Side-chain requirements of a minibinder directed at a ClpS core domain protein

A surface that combines an extended loop with a charged helix poses two chemical problems at once. The loop offers backbone hydrogen bonds and exposed aromatic and proline rings, whereas the helix presents glutamate, glutamine and arginine side chains that are costly to remove from water. The site examined here, on the adaptor protein ClpS core domain-containing protein from Chlorellaceae, was of this kind. All structures and changes in binding were computed, and none was checked by experiment.

Target sequence: MTGTSSVPSRDLGRQQREWRYARHMQPPNFRVLLHNDTVNRSDYVVRVLVKVVDGLTEDTASGIMQEAHTTGVALVTSCFQELAELYCQRLRGCGLRSSLEPVRPNFSGAGASS

Starting 67-residue minibinder: SEIEELAREVIEAYRRDDIEEILRLRRKLRRIAEEEFPEGRIQIWFDRKEERLYLFNLDENLYKELN

This is the structural model for those sequences.
């Protein structure tokens, strides 16, 4: 009979306390939104989007502008908070209507109490 | 370590609300952390309420606090 069988079956993760499983933590992301705008010309809106938001193409920016026009609001991009805030600030500085919202947890559609 | 030294700079940039430095230092920290921990994509999160800085390994579903 091995008396050492009582050694906890914990993996090497306990000895590497720096890393833990992230089951209860997720890094938050934010959506940068563009709202419908009756003041600015569509070509100006597209040009600002491409200038301000890294990685947008003219075609993608045109689609974003058209969606905002059609539905009232469009998603520009999602990124970490500080970059999203900067994008929103810069879009507003160019005269566009922009806002932020946090990305919601995946299970918000369950409709149950938390 | 280089990650720990950079983490302190990141935290200080957040405390100053220095957006340009935050963005620059986060990019550098992510790049270095991905080199040291190549098992997955690295994401950085600063919990402003607790003033704690975290690394996440998104592919391994792991996290750790930096000081």
């Amino acid at each position: 009979m091995t008396g050492t069988s009582s050694v906890p079956s914990r993996d090497l993760g306990r000895q590497q306390r720096e890393w833990r499983y992230a089951r209860h933590m997720q890094p938050p992301n934010f959506r940068v939104l563009l709202h419908n705008d009756t003041v600015n010309r569509s070509d100006y809106v597209v040009r600002v989007l491409v200038k301000v938001v890294d990685g947008l193409t003219e075609d993608t920016a045109s689609g974003i502008m058209q969606e905002a026009h059609t539905t009232g609001v469009a998603l520009v991009t999602s990124c970490f908070q500080e970059l999203a805030e900067l994008y929103c600030q810069r879009l507003r500085g160019c005269g566009l209507r922009s806002s932020l919202e946090p990305v919601r947890p995946n299970f918000s559609g369950a409709g149950a109490s938390s | 370590s280089e990650i720990e030294e950079l983490a302190r700079e990141v935290i200080e940039a957040y405390r100053r609300d220095d957006i340009e430095e935050i963005l620059r230092l986060r990019r550098k920290l992510r790049r270095i952390a991905e080199e040291e921990f190549p098992e997955g994509r690295i994401q950085i999160w600063f919990d402003r309420k607790e003033e704690r800085l975290y690394l996440f390994n998104l592919d391994e579903n792991l996290y750790k606090e930096l000081n």

In the starting model, the binder's three strands met the target loop from W19 to P28, while its first two helices lay near target E82. A script chose the replacements. Each trial was compared with the parent sequence, the best design at that point, and its replacements were carried forward only where stated. Residues belong to the binder unless assigned to the target.

Trial 1 made the replacement F56V in the second strand, where phenylalanine lay against target A22, M25, Q26 and P27. Predicted affinity fell steeply, and the variant could not be placed reliably on the target. Valine was probably too small to cover this stretch of loop.

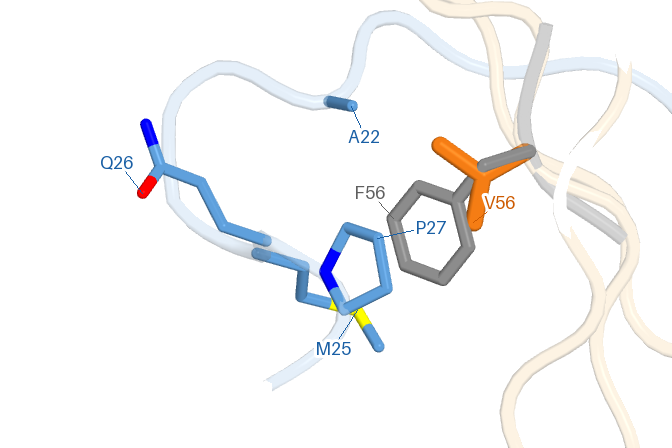
F56V on the parent pose beside target A22, M25, Q26 and P27, with the old side chain gray, the new one orange and target residues blue. Dashes in these pictures mark polar contacts in a single prediction; only those that persist from model to model count as bonds in the text.

Trial 2 combined L62R and Y63K in the third strand. L62 had touched target W19, R20 and Y21, while Y63 covered target R20 to A22 and M25 and shared a backbone hydrogen bond with R20. The pair underperformed in silico. The binder adopted a different pose in which neither new residue held a contact, suggesting that flexible cations substituted poorly for this nonpolar and aromatic surface.

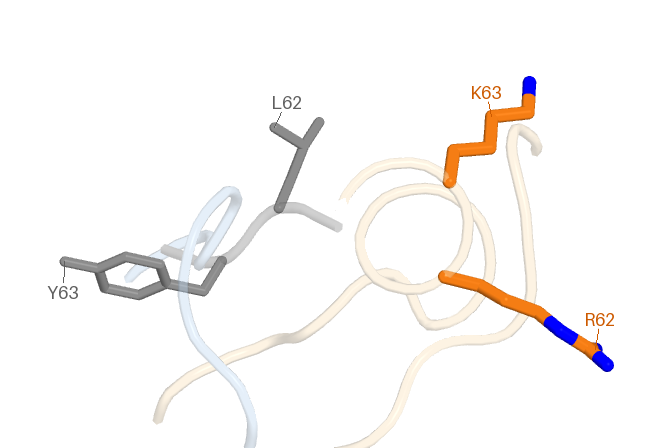
L62R and Y63K, with the parent binder laid onto the new pose.

Trial 3 introduced I3E in the first helix and I19L in the second, where neither isoleucine had a stable target contact. The variant came out ahead in the prediction and became the parent sequence. L19 rested against target E82, E85 and L86, and E36 gained a hydrogen bond to target W19. Leucine's shape may have reached the target helix more easily, although E3, which made no lasting contact, could also have contributed.

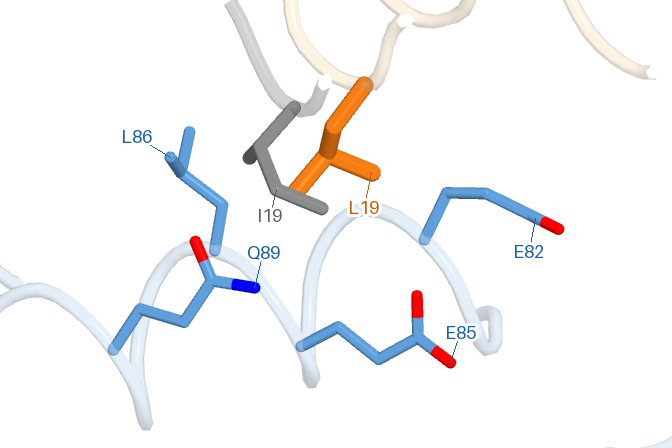
I19L with target E82, E85, L86 and Q89.

Trial 4 paired E36D in the second helix with R52K in the second strand. E36 had hydrogen-bonded to target W19, whereas R52 had no regular partner on the target. The replacements were predicted to be harmless, but were not retained. Neither new residue engaged the target, which suggested that the bond lost by the shorter aspartate was dispensable.

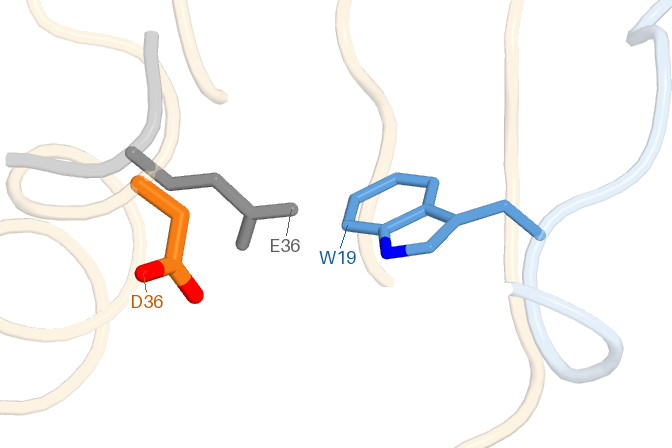
E36D with target W19.

Trial 5 tested L19M, at the leucine lying against target E82, E85 and L86. Predicted affinity rose, and methionine was kept. In a shifted pose, M19 met target E85 and Q89, Y14 moved its hydrogen bond from target E82 to E85, and R26 gained one to target Q81. The flexible side chain may have let the binder settle differently along the helix.

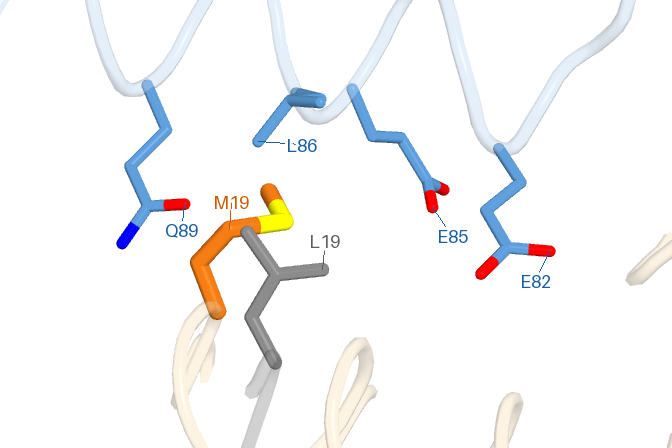
L19M with target E82, E85, L86 and Q89.

Trial 6 joined F37Y, at a loop residue touching target W19, to I44F, at a first-strand residue grazing target Q81. This variant came out behind in the prediction. Y37 still touched target W19, and F44 only brushed target Q81 and E82. E36 lost its hydrogen bond, but that loss had been tolerated in trial 4, so the contacts gave no clear explanation.

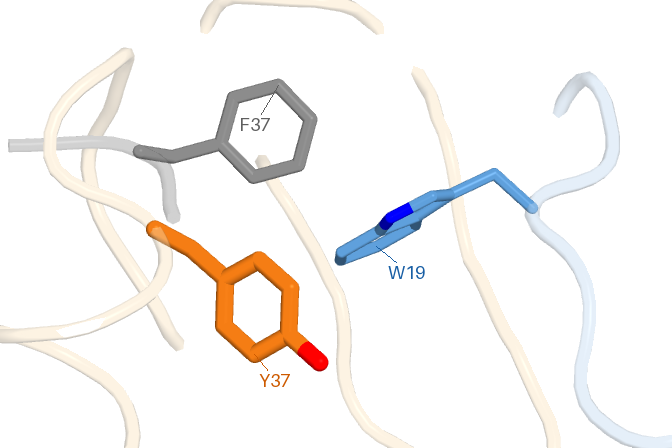
F37Y with target W19.

Trial 7 placed E4I and Y14E in the first helix. E4 had no persistent contact, while Y14 lay against target E85 and hydrogen-bonded to it. The combination was predicted to be very harmful. I4 remained unengaged, and E14 brought a negative charge close to target E85, making repulsion a plausible cause.

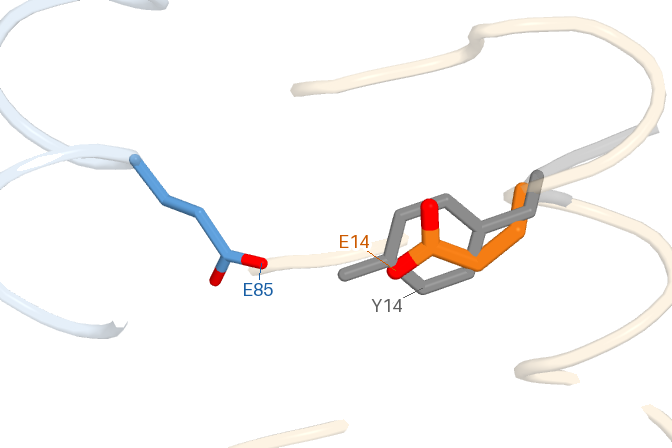
Y14E with target E85, the parent binder laid onto the new pose.

Trial 8 comprised L23I in the second helix and K64F in the third strand. L23 had contacted target E85, L86 and Q89, and K64 target E18 and W19. The design underperformed badly in silico. I23 now met target F80, L83 and L86, F64 met target R17 and W19, and Y14 and M19 slid from target E85 to E82. This shift appeared to undo the arrangement reached in trial 5.

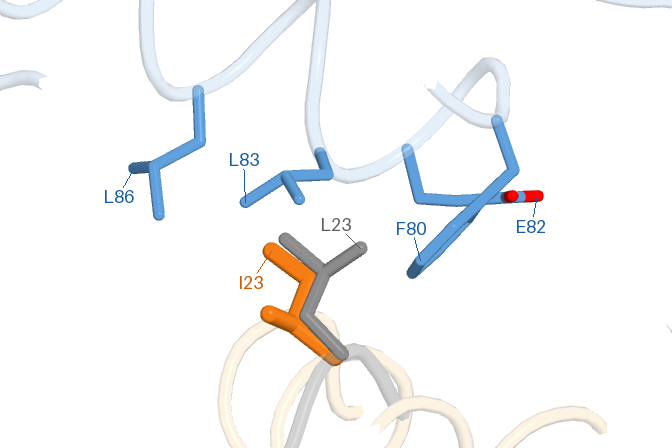
L23I with target F80, E82, L83 and L86, the parent binder laid onto the new pose.

Trial 9 made the replacement F56E, at the ring then covering target M25, Q26 and P27. It was expected to hurt binding severely. Glutamate only skimmed target A22 and P27, while W45 lost contact with target F30 and L58 with target P27. As with valine, the likely fault was the removal of a broad nonpolar face.

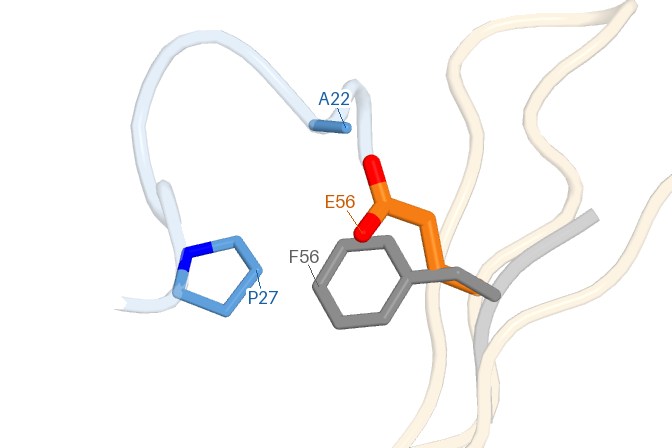
F56E with target A22 and P27, the parent binder laid onto the new pose.

Trial 10 combined Y14A, at the tyrosine bonded to target E85, with F37M, at the ring beside target W19. The pair was predicted to be helpful, and both entered the parent sequence. A14 made no stable contact, while M37 stayed against target W19. E4 gained a salt bridge to target R17 and F56 regained target A22, although R26 lost its bridge to target E82. Neither replacement could be credited alone, but the tyrosine was apparently expendable here, supporting repulsion as the explanation for trial 7.

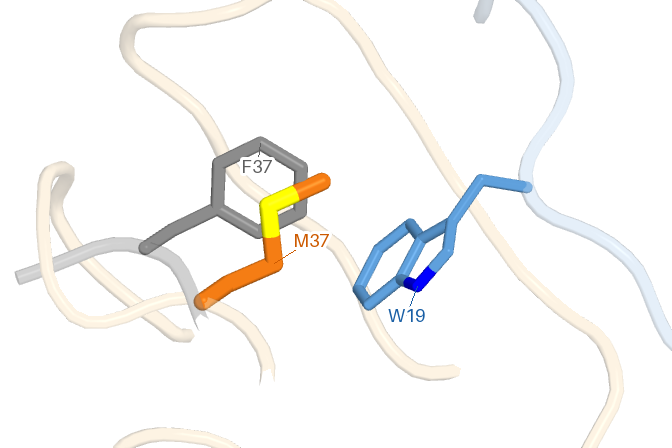
F37M with target W19.

Trial 11 introduced E60G at a loop position in marginal contact with target Y21. Predicted affinity dropped sharply, and no dependable pose emerged. So slight a contact hardly explained the loss; glycine may instead have loosened the turn leading into the third strand.

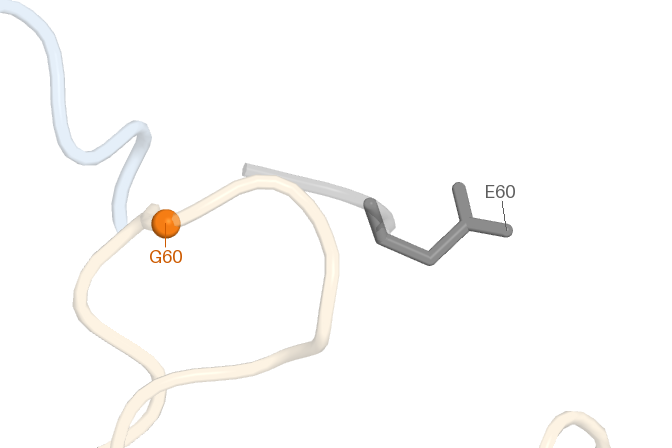
E60G, with the variant laid onto the parent pose.

Trial 12 coupled I22V in the second helix with L58K in a loop. I22 had grazed target E85, and L58 had rested on target P27. The variant came out far behind in the prediction. The binder shifted, V22 met target E82, K58 held no contact, and D17 lost a salt bridge to target R92. Lysine was perhaps a poor partner for the proline ring, though the smaller valine may also have encouraged the movement.

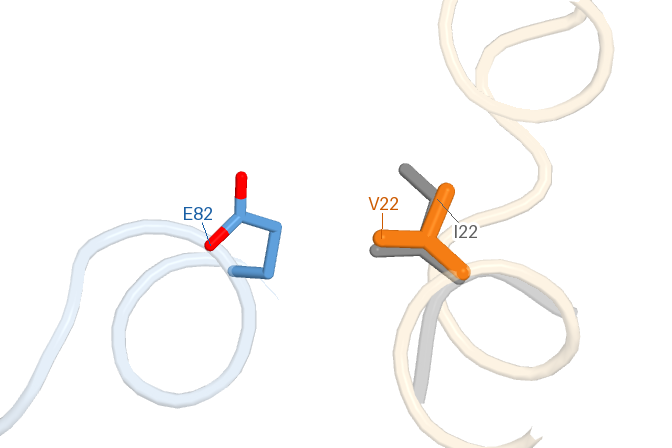
I22V with target E82, the parent binder laid onto the new pose.

Trial 13 tested D17L, at the loop aspartate paired with target R92, alongside E65N, at a third-strand residue just reaching target R17. Together they were predicted to be strongly harmful. The complex could not be modelled with confidence, possibly because leucine could not replace the charge pair.

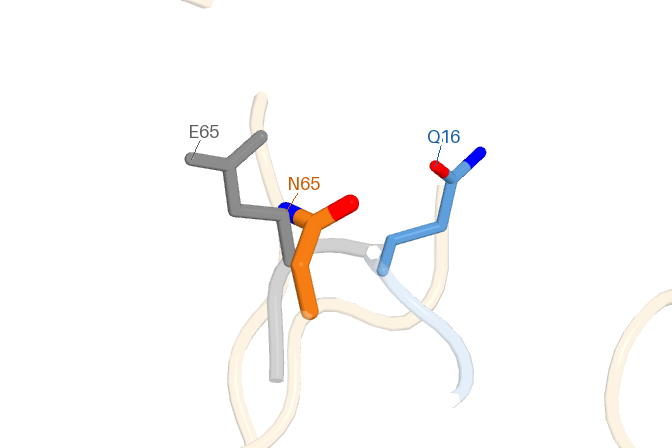
E65N with target Q16.

Trial 14 made the replacements R26L and N61V. From the second helix, R26 had hydrogen-bonded to target Q81, touched target E82 and formed a salt bridge with target E85; in the third strand, N61 paired its backbone with target A22. A large fall in predicted affinity followed, leaving the pose uncertain. Leucine could not reproduce the arginine's polar bonds, a likely cost, although valine might also have disturbed the backbone pairing.

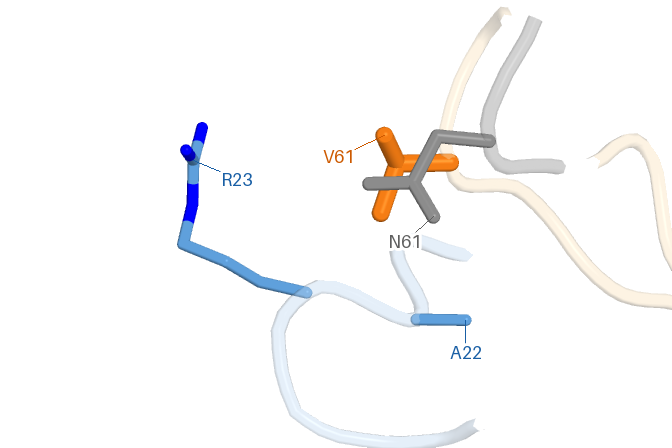
N61V with target A22 and R23.

Trial 15 changed the same arginine through R26A and added L62A, at the leucine touching target W19 and Y21. The variant greatly underperformed in silico and had no convincing placement. Truncating both side chains presumably removed support from the target helix and loop at once.

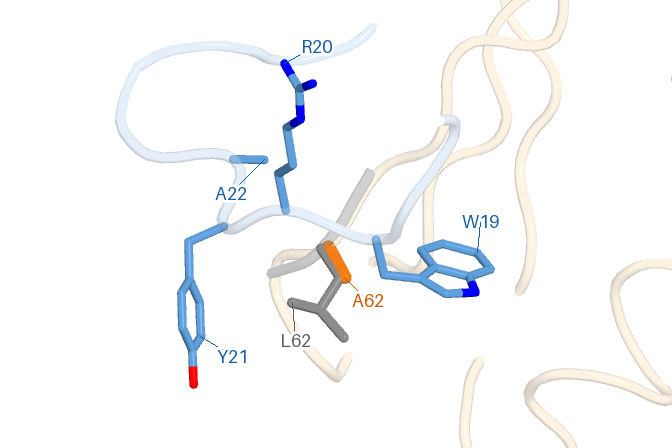
L62A on the parent pose, with target W19, R20, Y21 and A22.

Trial 16 altered the first strand with Q43V and I44K. Q43 had spanned target P27 and F80, while I44 brushed target Q81. The pair was expected to hurt considerably. V43 kept only target F80, K44 formed a salt bridge to target E85, and R26 gained one to target E82 while losing its bond to target Q81. The new charge pairs apparently did not compensate for the lost packing and hydrogen bonding.

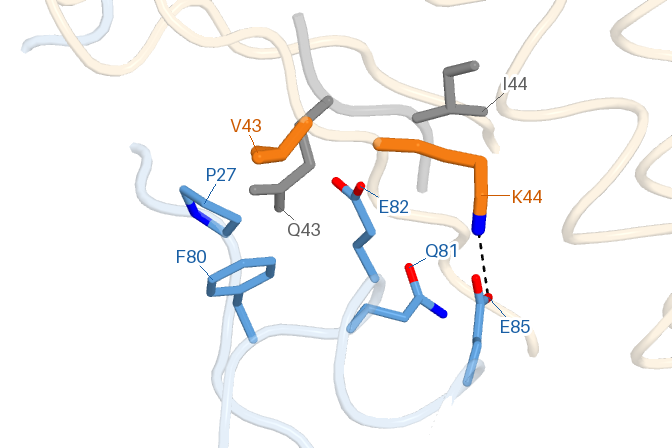
Q43V and I44K with target P27, F80, Q81, E82 and E85.

Trial 17 introduced W45M in the first strand, where tryptophan covered target M25, P27, P28 and F30. Predicted affinity fell markedly, and no trustworthy pose remained. A narrow methionine probably could not match the broad indole against the two prolines.

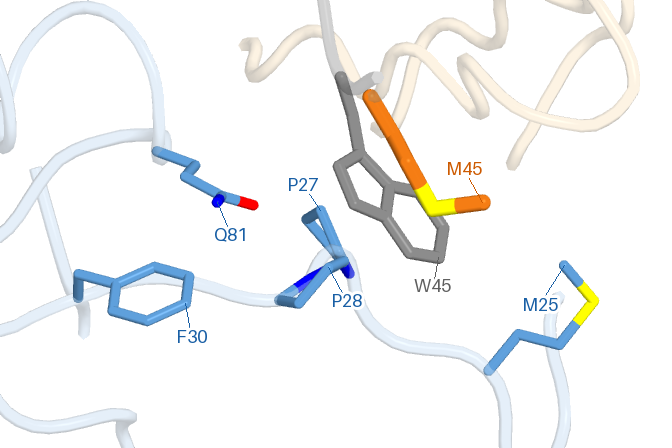
W45M with target M25, P27, P28, F30 and Q81.

Trial 18 tested M19L, at the methionine contacting target E85 and Q89. The variant outperformed the parent sequence in silico and replaced it. Leucine kept both contacts and added target C88 and R92. Since the opposite replacement had been favored in trial 5, the preference probably depended on context: the pose had shifted, and Y14A and F37M were now present.

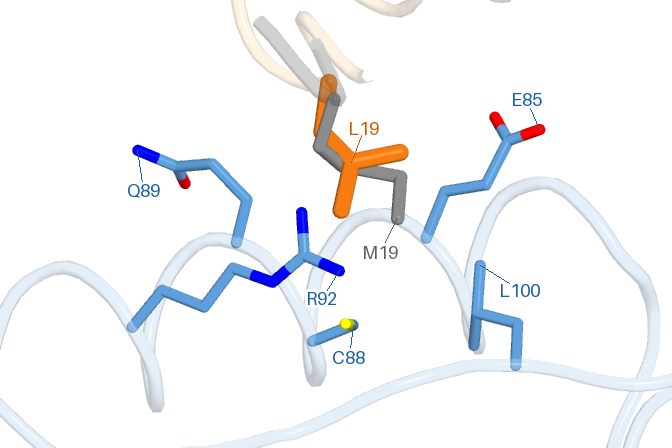
M19L with target E85, C88, Q89, R92 and L100.

Trial 19 made the replacement R52G, at the second-strand arginine without a lasting target contact. It was predicted to be highly harmful. G52 made no contact either, but the binder moved: L19 left target C88 and Q89 for L86, E20 paired with target R90, and D17 lost target R92. Because lysine had been tolerated here, glycine may have acted by destabilizing the strand or removing its positive charge.

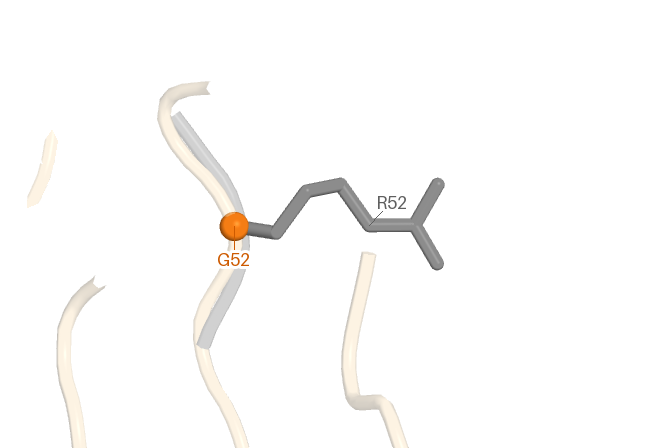
R52G, with the parent binder laid onto the new pose.

The best design overall was that of trial 18, which differed from the start by I3E, Y14A, I19L and F37M. It came out far ahead of the starting design in the prediction, with a confidently modelled interface.

Final sequence: SEEEELAREVIEAARRDDLEEILRLRRKLRRIAEEEMPEGRIQIWFDRKEERLYLFNLDENLYKELN

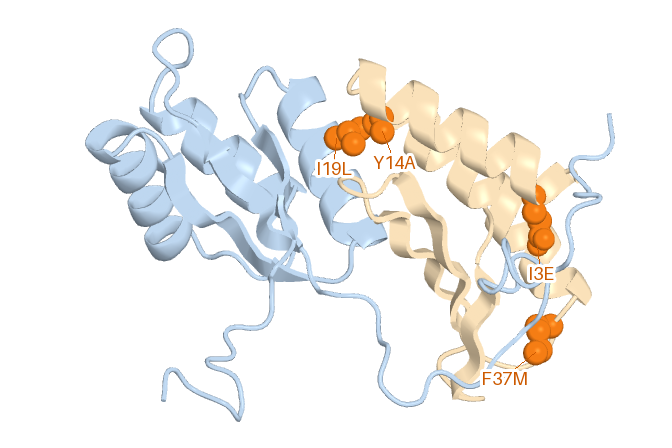
The final complex, with the target pale blue, the binder pale orange and side chains differing from the start as orange spheres.

Against the target loop, the predictions favored large aromatic side chains at binder positions 45 and 56, covering target M25 and P27. Beside them, N61 and Y63 paired with the target backbone, while M37 and L62 supplied nonpolar surface for target W19. Against the target helix, the favored arrangement had leucines at 19 and 23, flanked by D17 opposite target R92 and R26 opposite target Q81 and E85, although the evidence for positions 17, 23 and 26 came from paired replacements. The predictions argued against shrinking the aromatics at 45 and 56, putting charges at the packing positions 56, 58, 62 and 63, placing an acid at 14 beside target E85, and introducing glycine at 52 or 60, even though those two positions had little or no contact with the target.